Nanobody variants against bacterial D-aminoacyl-tRNA deacylase

The surface this nanobody covers on bacterial D-aminoacyl-tRNA deacylase is built from pieces of helix, short strands and the loops between them. It mixes alanines, leucines and glycines with acidic residues and arginines.

Target sequence: MRALVQRVANASVTVNGEETGAIEGGLLVLLGVRTGDTAQEADWIADKIAALRVFPDETGRMNLSLADTGRDALVVSQFTLYGSLKKGTRPSFSSAAAPQEAEALYERVVARLADTLGRPVPTGRFGAHMDVRLLNDGPVTLLLEREASGAA

Starting nanobody: EVQVVESGGGLVQPGGSLRLSCAASGFTKSSSRYLWGWYRQAPGNQHERVAIINIIGEINYPDSVKGRFTISRDNAKNTGYLQMNSLKSEDTAVYYCATREPREDGPGPLYWGQGTQVTVSS

This is the structural model for those sequences.
């Protein structure tokens, strides 16, 4: 499973002109699910996102997490994180999980983040064409990756 | 084991005030700075966070209570407070306190109280 995490001053998702989710200061999470991912990979990714120490403390150092600050996460499905360009310039997505499997684990990540943060987590709309707006604050961008044992 | 107990709920007329207290015990660190949050739930609704003070003292309120509610804390007493002024019938709910002890190896769990009823009625 891959999560591309950006620290944002604000972020939002719209589908057909309607906002599905928005945050002010926090983390935008673009989540890709790999074929063979399980609940263990989803839980690890969710826990890591909540614990990332990327927010400044009183001294200005990146020492505080979402959980420490009470800031928000916005989770957006992004299967194209498993795009391969090894053979030409057209991406191949053969490692991305099938939609139903991917949606189940995506919802698990959202639910586990909500439990850890103590409130609902805004999202995009799974499988839709989404317009994602963000202002990266930093910039700060991290790629989180966790794969199941024996995964190809 | 960390325990959290709310107090100070009750029945009040519109325009009235209440002060809620949240006492925590069983923390493993003395004099740590803790996150404190106040949440409410009316029948048929989801939890709404009405105040938070984070470990560095930053405070946030939703627009529904901004200017009427004030969160504070006394870290030496492991106590959080919510001063609620200019209460409206829409503020009627069970109010929950939550707190988190800071940890080096990740976010600690949120510890929740059992809730205290606030009823705003004429």
């Amino acid at each position: 499973m891959r999560a591309l995490v950006q620290r944002v001053a604000n972020a939002s998702v719209t589908v057909n002109g309607e906002e599905t989710g928005a945050i002010e200061g926090g983390l935008l999470v673009l989540l890709g699910v790999r074929t063979g991912d399980t609940a263990q990979e989803a839980d690890w990714i969710a826990d890591k996102i909540a614990a990332l120490r990327v927010f400044p403390d009183e001294t200005g150092r990146m020492n505080l997490s979402l959980a420490d600050t009470g800031r928000d996460a916005l989770v957006v499905s992004q299967f194209t994180l498993y795009g391969s360009l090894k053979k030409g310039t057209r991406p191949s997505f053969s490692s991305a999980a099938a939609p139903q499997e991917a949606e189940a684990l995506y919802e698990r990540v959202v639910a586990r983040l909500a439990d850890t943060l103590g409130r609902p987590v805004p999202t995009g709309r799974f499988g839709a064409h989404m317009d994602v707006r963000l202002l990266n604050d930093g910039p700060v961008t991290l790629l989180l990756e966790r794969e199941a044992s024996g995964a190809a | 084991e960390v325990q959290v107990v709310e107090s100070g709920g009750g029945l009040v007329q519109p325009g009235g005030s209440l002060r809620l207290s949240c006492a925590a015990s069983g923390f493993t660190k003395s004099s740590s700075r803790y996150l404190w949050g106040w949440y409410r739930q009316a029948p048929g609704n989801q939890h709404e966070r009405v105040a938070i003070i984070n470990i560095i003292g930053e405070i946030n309120y939703p627009d529904s209570v901004k200017g009427r509610f004030t969160i504070s804390r006394d870290n030496a007493k492991n106590t959080g407070y919510l001063q609620m002024n200019s209460l409206k019938s829409e503020d009627t709910a069970v109010y929950y306190c939550a707190t988190r002890e800071p940890r080096e190896d990740g976010p600690g769990p949120l510890y929740w109280g059992q809730g205290t009823q606030v009823t705003v009625s004429s």

All structures and binding outcomes here are computed predictions, with no measurements behind them. Numbering is sequential along each chain and follows no antibody scheme. Each variant is built on, and compared with, the best design so far, called the incumbent.

1. N to E at position 54, in CDR2, gives a far poorer predicted binder. The asparagine rests against target T69, whereas the glutamate variant cannot be placed reliably. One possible reason is that it brings a negative charge near target D68.

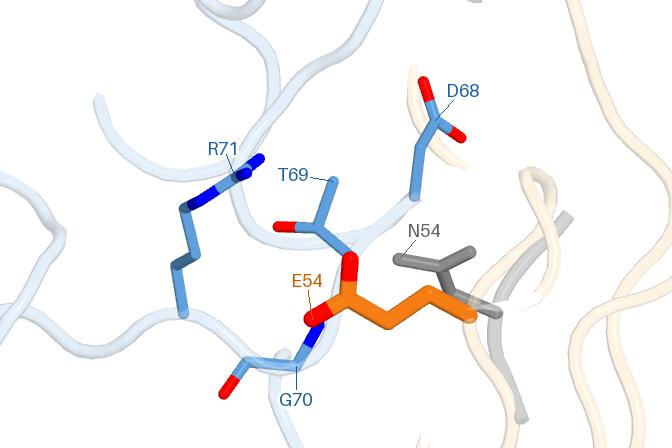
N54E beside target D68, T69, G70 and R71, with the old side chain gray, the new one orange and target residues blue. Throughout, dashed lines are the polar contacts of just the one model drawn; some don't hold up in repeat predictions, and the text doesn't count them.

2. R to F at position 100, in CDR3, ranks far lower. The arginine lies against target A67 and hydrogen-bonds to the backbone of A67 and T116. A phenyl ring cannot donate those bonds, which may be why no dependable binding mode emerges.

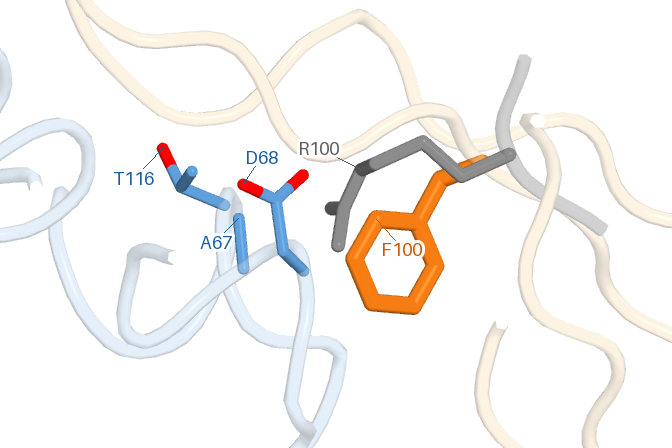
R100F laid onto the earlier pose, with target A67, D68 and T116.

3. L to P at position 110, in CDR3, is expected to hurt badly. The leucine only grazes target T116, L117 and G118, yet with proline the complex becomes uncertain. Such light contact hardly explains the drop, so proline's restricted backbone may be distorting the loop.

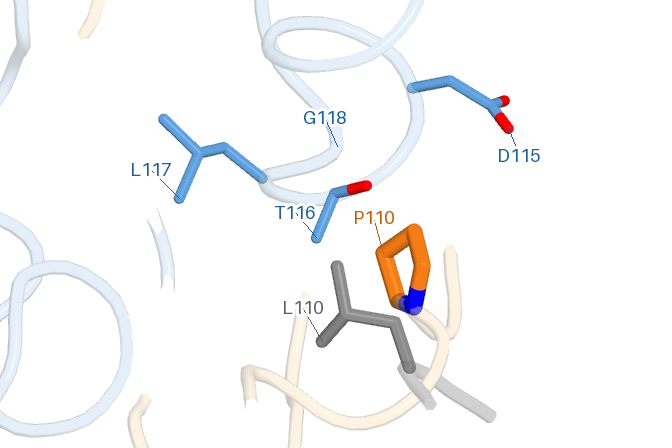
L110P near target T116, L117 and G118.

4. R to N at position 33, in CDR1, underperforms in silico. The arginine forms a salt bridge with target E58, which a short, neutral asparagine cannot replace. The variant has no well-defined placement, plausibly for lack of that charge pair.

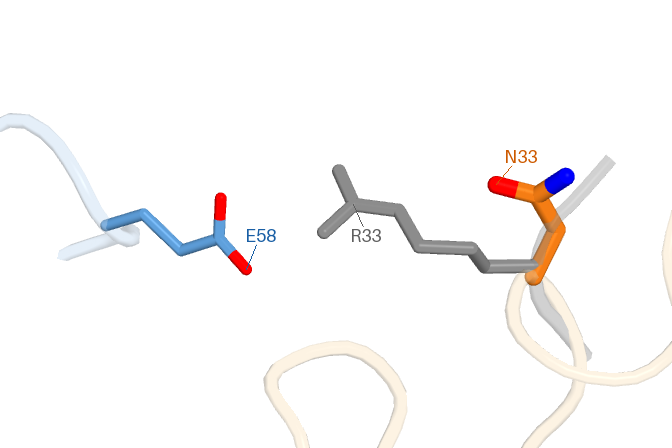
R33N with target E58.

5. I to V at position 55, in CDR2, ranks higher and becomes the incumbent. Valine keeps the isoleucine's contacts with target L64 and D68 and adds a hydrogen bond between its own backbone and that of D68. The smaller side chain probably lets the two main chains approach more closely.

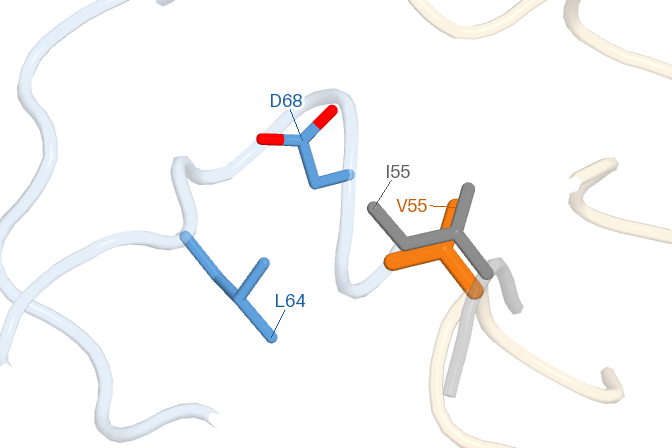
I55V beside target L64 and D68.

6. P to R at position 102, in CDR3, makes a better predicted binder and is carried forward. Proline has no lasting contact, while arginine reaches target L64, although binder R100 loses its hydrogen bond to target A67. The added packing may be responsible, and a positive charge should also suit the nearby target D57 and E58.

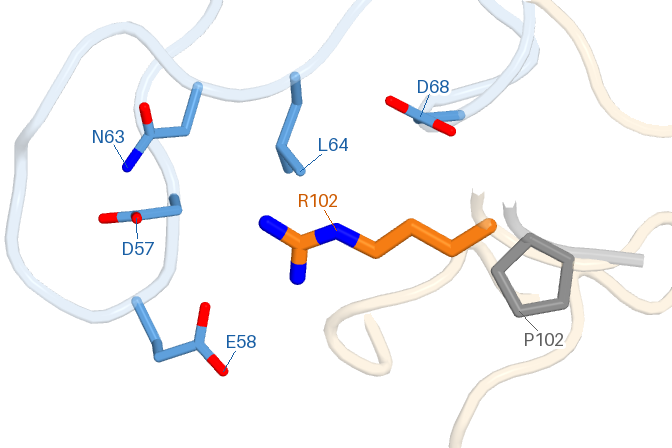
P102R with target D57, E58, N63, L64 and D68.

7. L to Q at position 110 leaves the ranking about level, so the incumbent stays. Like leucine, glutamine only brushes the target around L117 and G118. Binder R102 comes away from target L64, and binder W112 from G118, at no evident cost. This tolerance suggests that the earlier trouble at this position was specific to proline.

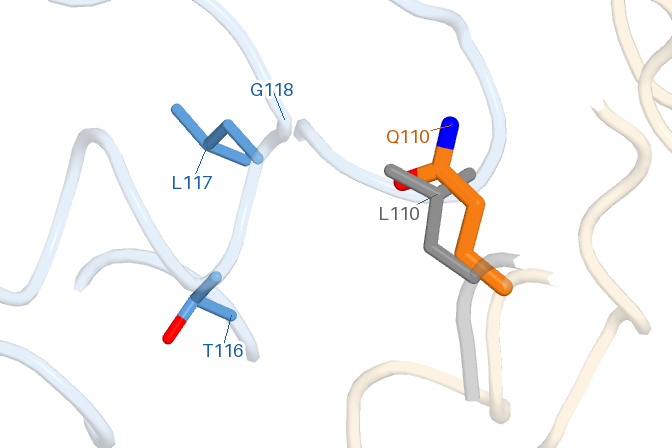
L110Q next to target T116, L117 and G118.

8. V to T at position 55 outperforms the incumbent in silico and replaces it. Threonine gives up the valine's contacts with target L64 and D68, backbone bond included, and binder N54 leaves T69. In exchange, binder L35 settles against target D68, binder N60 meets G70, and binder K66 forms a salt bridge with E24. Since threonine holds no steady contact itself, the gain seems to come from a shift in how the nanobody sits.

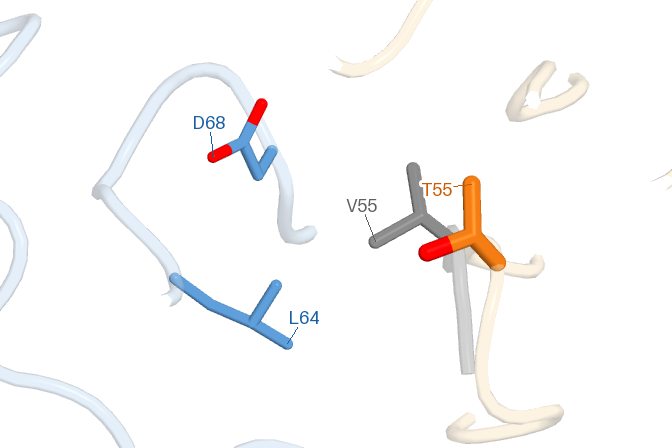
V55T with target L64 and D68.

9. I to M at position 56, together with R to F at position 103, ranks far lower. Isoleucine nestles against target D57, E58 and L64, whereas methionine merely skims N63 and L64. Position 103 trades a faint contact with target D68 for one with R53. Despite new hydrogen bonds elsewhere, the salt bridges from binder R49 to target D72 and binder E58 to target R71 disappear, and binder R102 ends up near the like-charged target R53. Neither edit can be blamed alone.

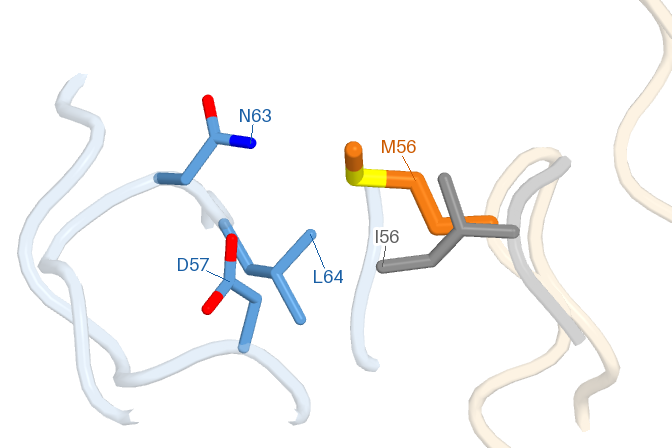
I56M with target D57, N63 and L64, the old binder laid onto the new pose.

10. E to Y at binder position 58, in CDR2, is predicted to make little difference and is not kept. The salt bridge to target R71 becomes a hydrogen bond, and the ring lies against target L64 and T69. Among other shifts, binder R49 loses its salt bridge to target D72. The added packing appears to roughly offset the lost charge pairing.

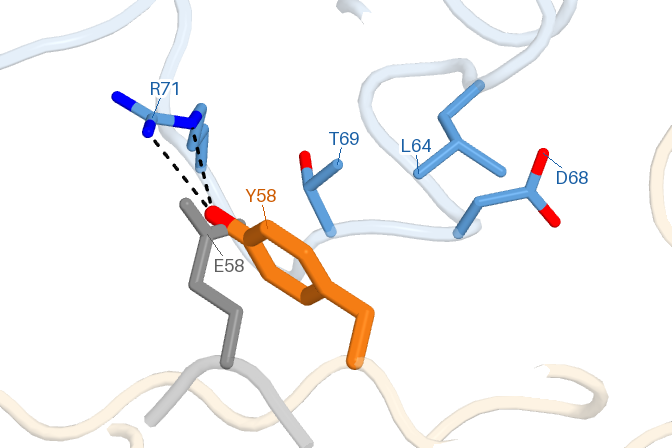
Binder E58Y among target L64, D68, T69 and R71.

11. With P to M at position 107, in CDR3, the design is a much poorer predicted binder. Proline sits on a patch formed by target A50, A51, A67 and T116, and the methionine variant finds no convincing fit. Both side chains are nonpolar, so methionine's length is a likely problem.

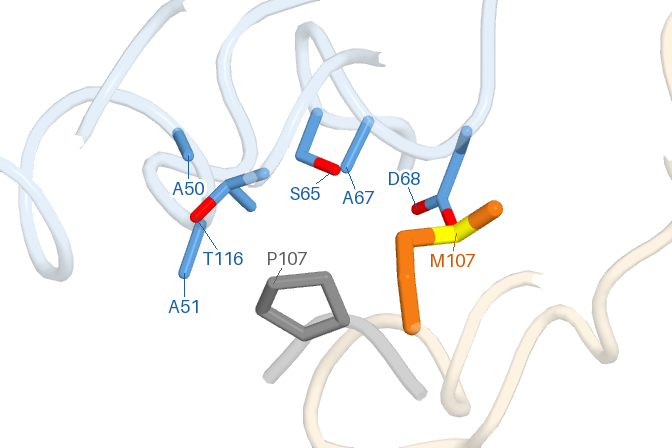
P107M laid onto the earlier pose, with target A50, A51, A67 and T116.

12. I to H at position 56 is expected to hurt. Histidine stays against target L64 and hydrogen-bonds to N63, but no longer covers target D57 and E58. Other bonds rearrange, and the salt bridge from binder R49 to target D72 is lost. The new polar contacts apparently do not make up for the isoleucine's fit.

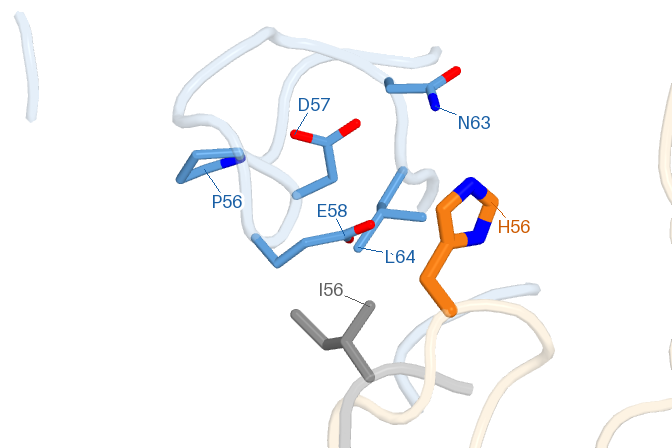
I56H near target D57, E58, N63 and L64.

13. R to N at position 100 underperforms by a wide margin in silico. In the incumbent, the arginine hydrogen-bonds to the backbone of target A67 and T116, while the variant has no trustworthy pose. Asparagine can donate hydrogen bonds but is much shorter, so, taken with the phenylalanine result, this suggests a need for arginine's reach and perhaps its charge.

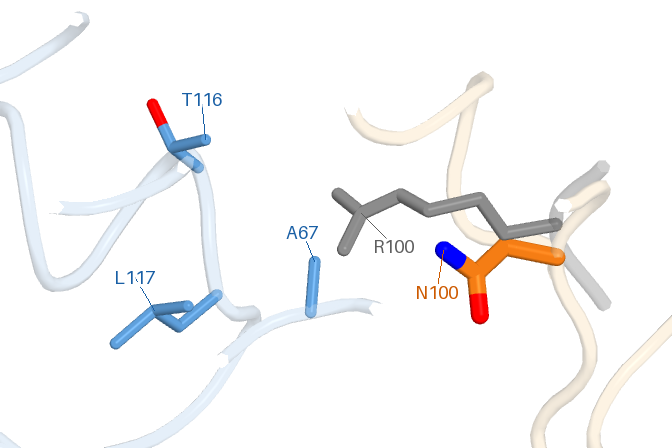
R100N with target A67, T116 and L117.

14. Pairing L to P at position 35 with R to S at position 102 yields a far poorer predicted binder. The leucine leans on target D68, and the arginine by now forms salt bridges with target D57 and E58 while touching L64. Without them the docking is unresolved. Lost charge pairing, backbone strain from proline or both could be responsible.

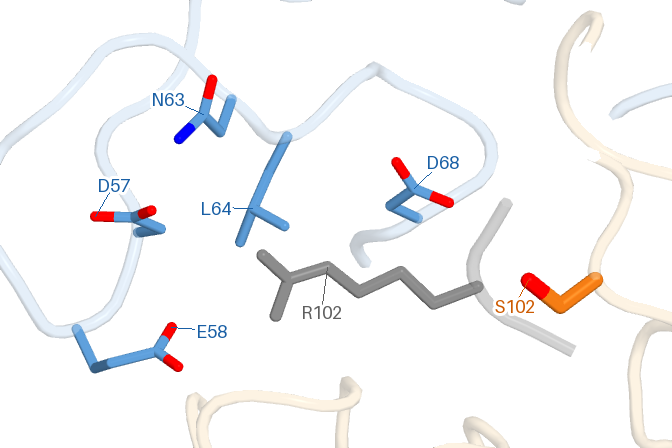
R102S laid onto the earlier pose, with target D57, E58 and L64.

15. I to Y at position 56 ranks much lower. Tyrosine still meets target E58 and L64 but not D57. Binder R102 loses its salt bridge with target E58 and sits near the positive target R53, though it gains a bond to the backbone of N63. As with histidine, a differently shaped side chain here seems to unsettle other contacts.

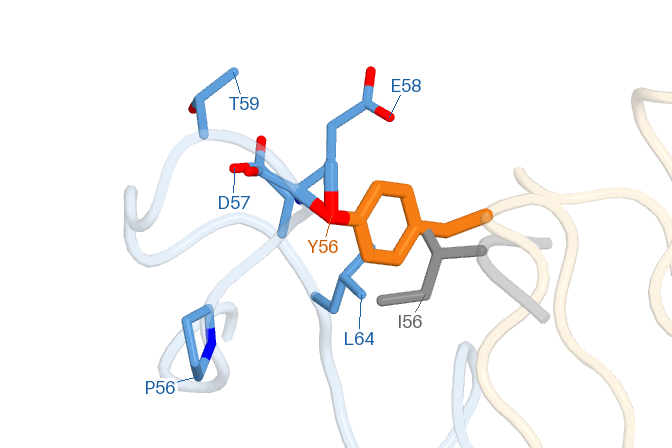
I56Y beside target D57, E58 and L64.

16. R to S at position 103 plus P to V at position 107 is expected to help, and the pair enters the incumbent. Where arginine hardly reaches target D68, serine hydrogen-bonds to S65 and D68, and its backbone also bonds to D68. Valine covers the same target patch as proline: A50, A51, A67 and T116. Binder E104 loses touch with target R53. The serine's bonds are a plausible explanation, but neither edit is tested alone.

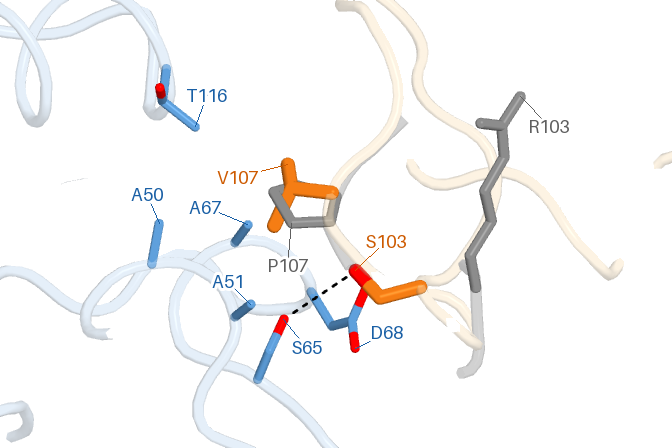
R103S and P107V with target A50, A51, S65, A67, D68 and T116.

17. G to N at position 106, in CDR3, underperforms heavily in silico. Glycine lightly touches target A51, and asparagine makes no stable contact. Binder L35 parts from target D68 and binder N60 from G70, while binder N54 and R100 gain some packing. The local contacts explain little, but the loop may need glycine's small size or flexibility.

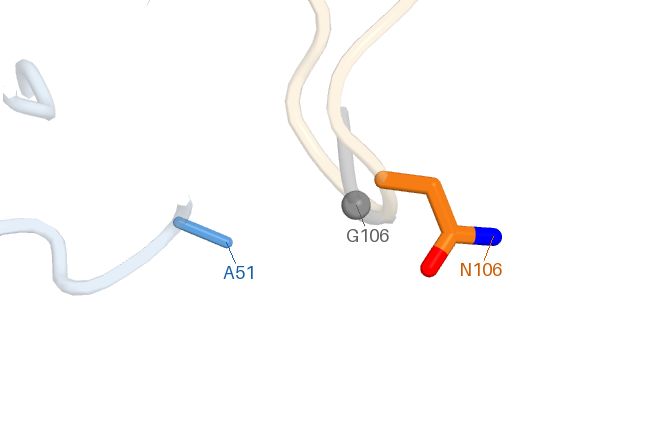
G106N near target A51.

The best design overall is variant 16, a far better predicted binder than the start, with a confidently modelled interface. It carries I to T at position 55, P to R at position 102, R to S at position 103 and P to V at position 107.

Final nanobody: EVQVVESGGGLVQPGGSLRLSCAASGFTKSSSRYLWGWYRQAPGNQHERVAIINTIGEINYPDSVKGRFTISRDNAKNTGYLQMNSLKSEDTAVYYCATRERSEDGVGPLYWGQGTQVTVSS

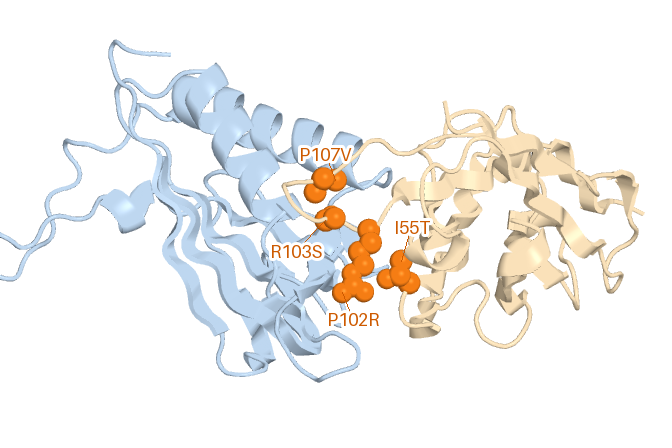
The final complex, with the target pale blue, the binder pale orange and side chains that differ from the start as orange spheres.

Against this target, the predictions favor a CDR3 that combines long charged side chains with small, close-fitting ones. Binder R100 reaches the target backbone at T116, and binder R102 pairs with target E58 while lying on L64. A small hydrogen-bonding residue at position 103, facing target S65 and D68, does well alongside a compact nonpolar one at 107 on the alanine-rich patch.

Outside CDR3, they favor isoleucine at position 56 against target D57, E58 and L64, threonine at 55, and a partner for target R71 at 58, where glutamate and tyrosine do about equally well. Binder L35 on target D68, binder I52 and N60 on target G70, and framework salt bridges from R49 and K66 to target D72 and E24 broaden the modelled interface.

The predictions argue against glutamate at binder position 54, aromatic rings at 56, a long side chain at 107 and proline at 110, and against giving up binder R33, R100 or G106.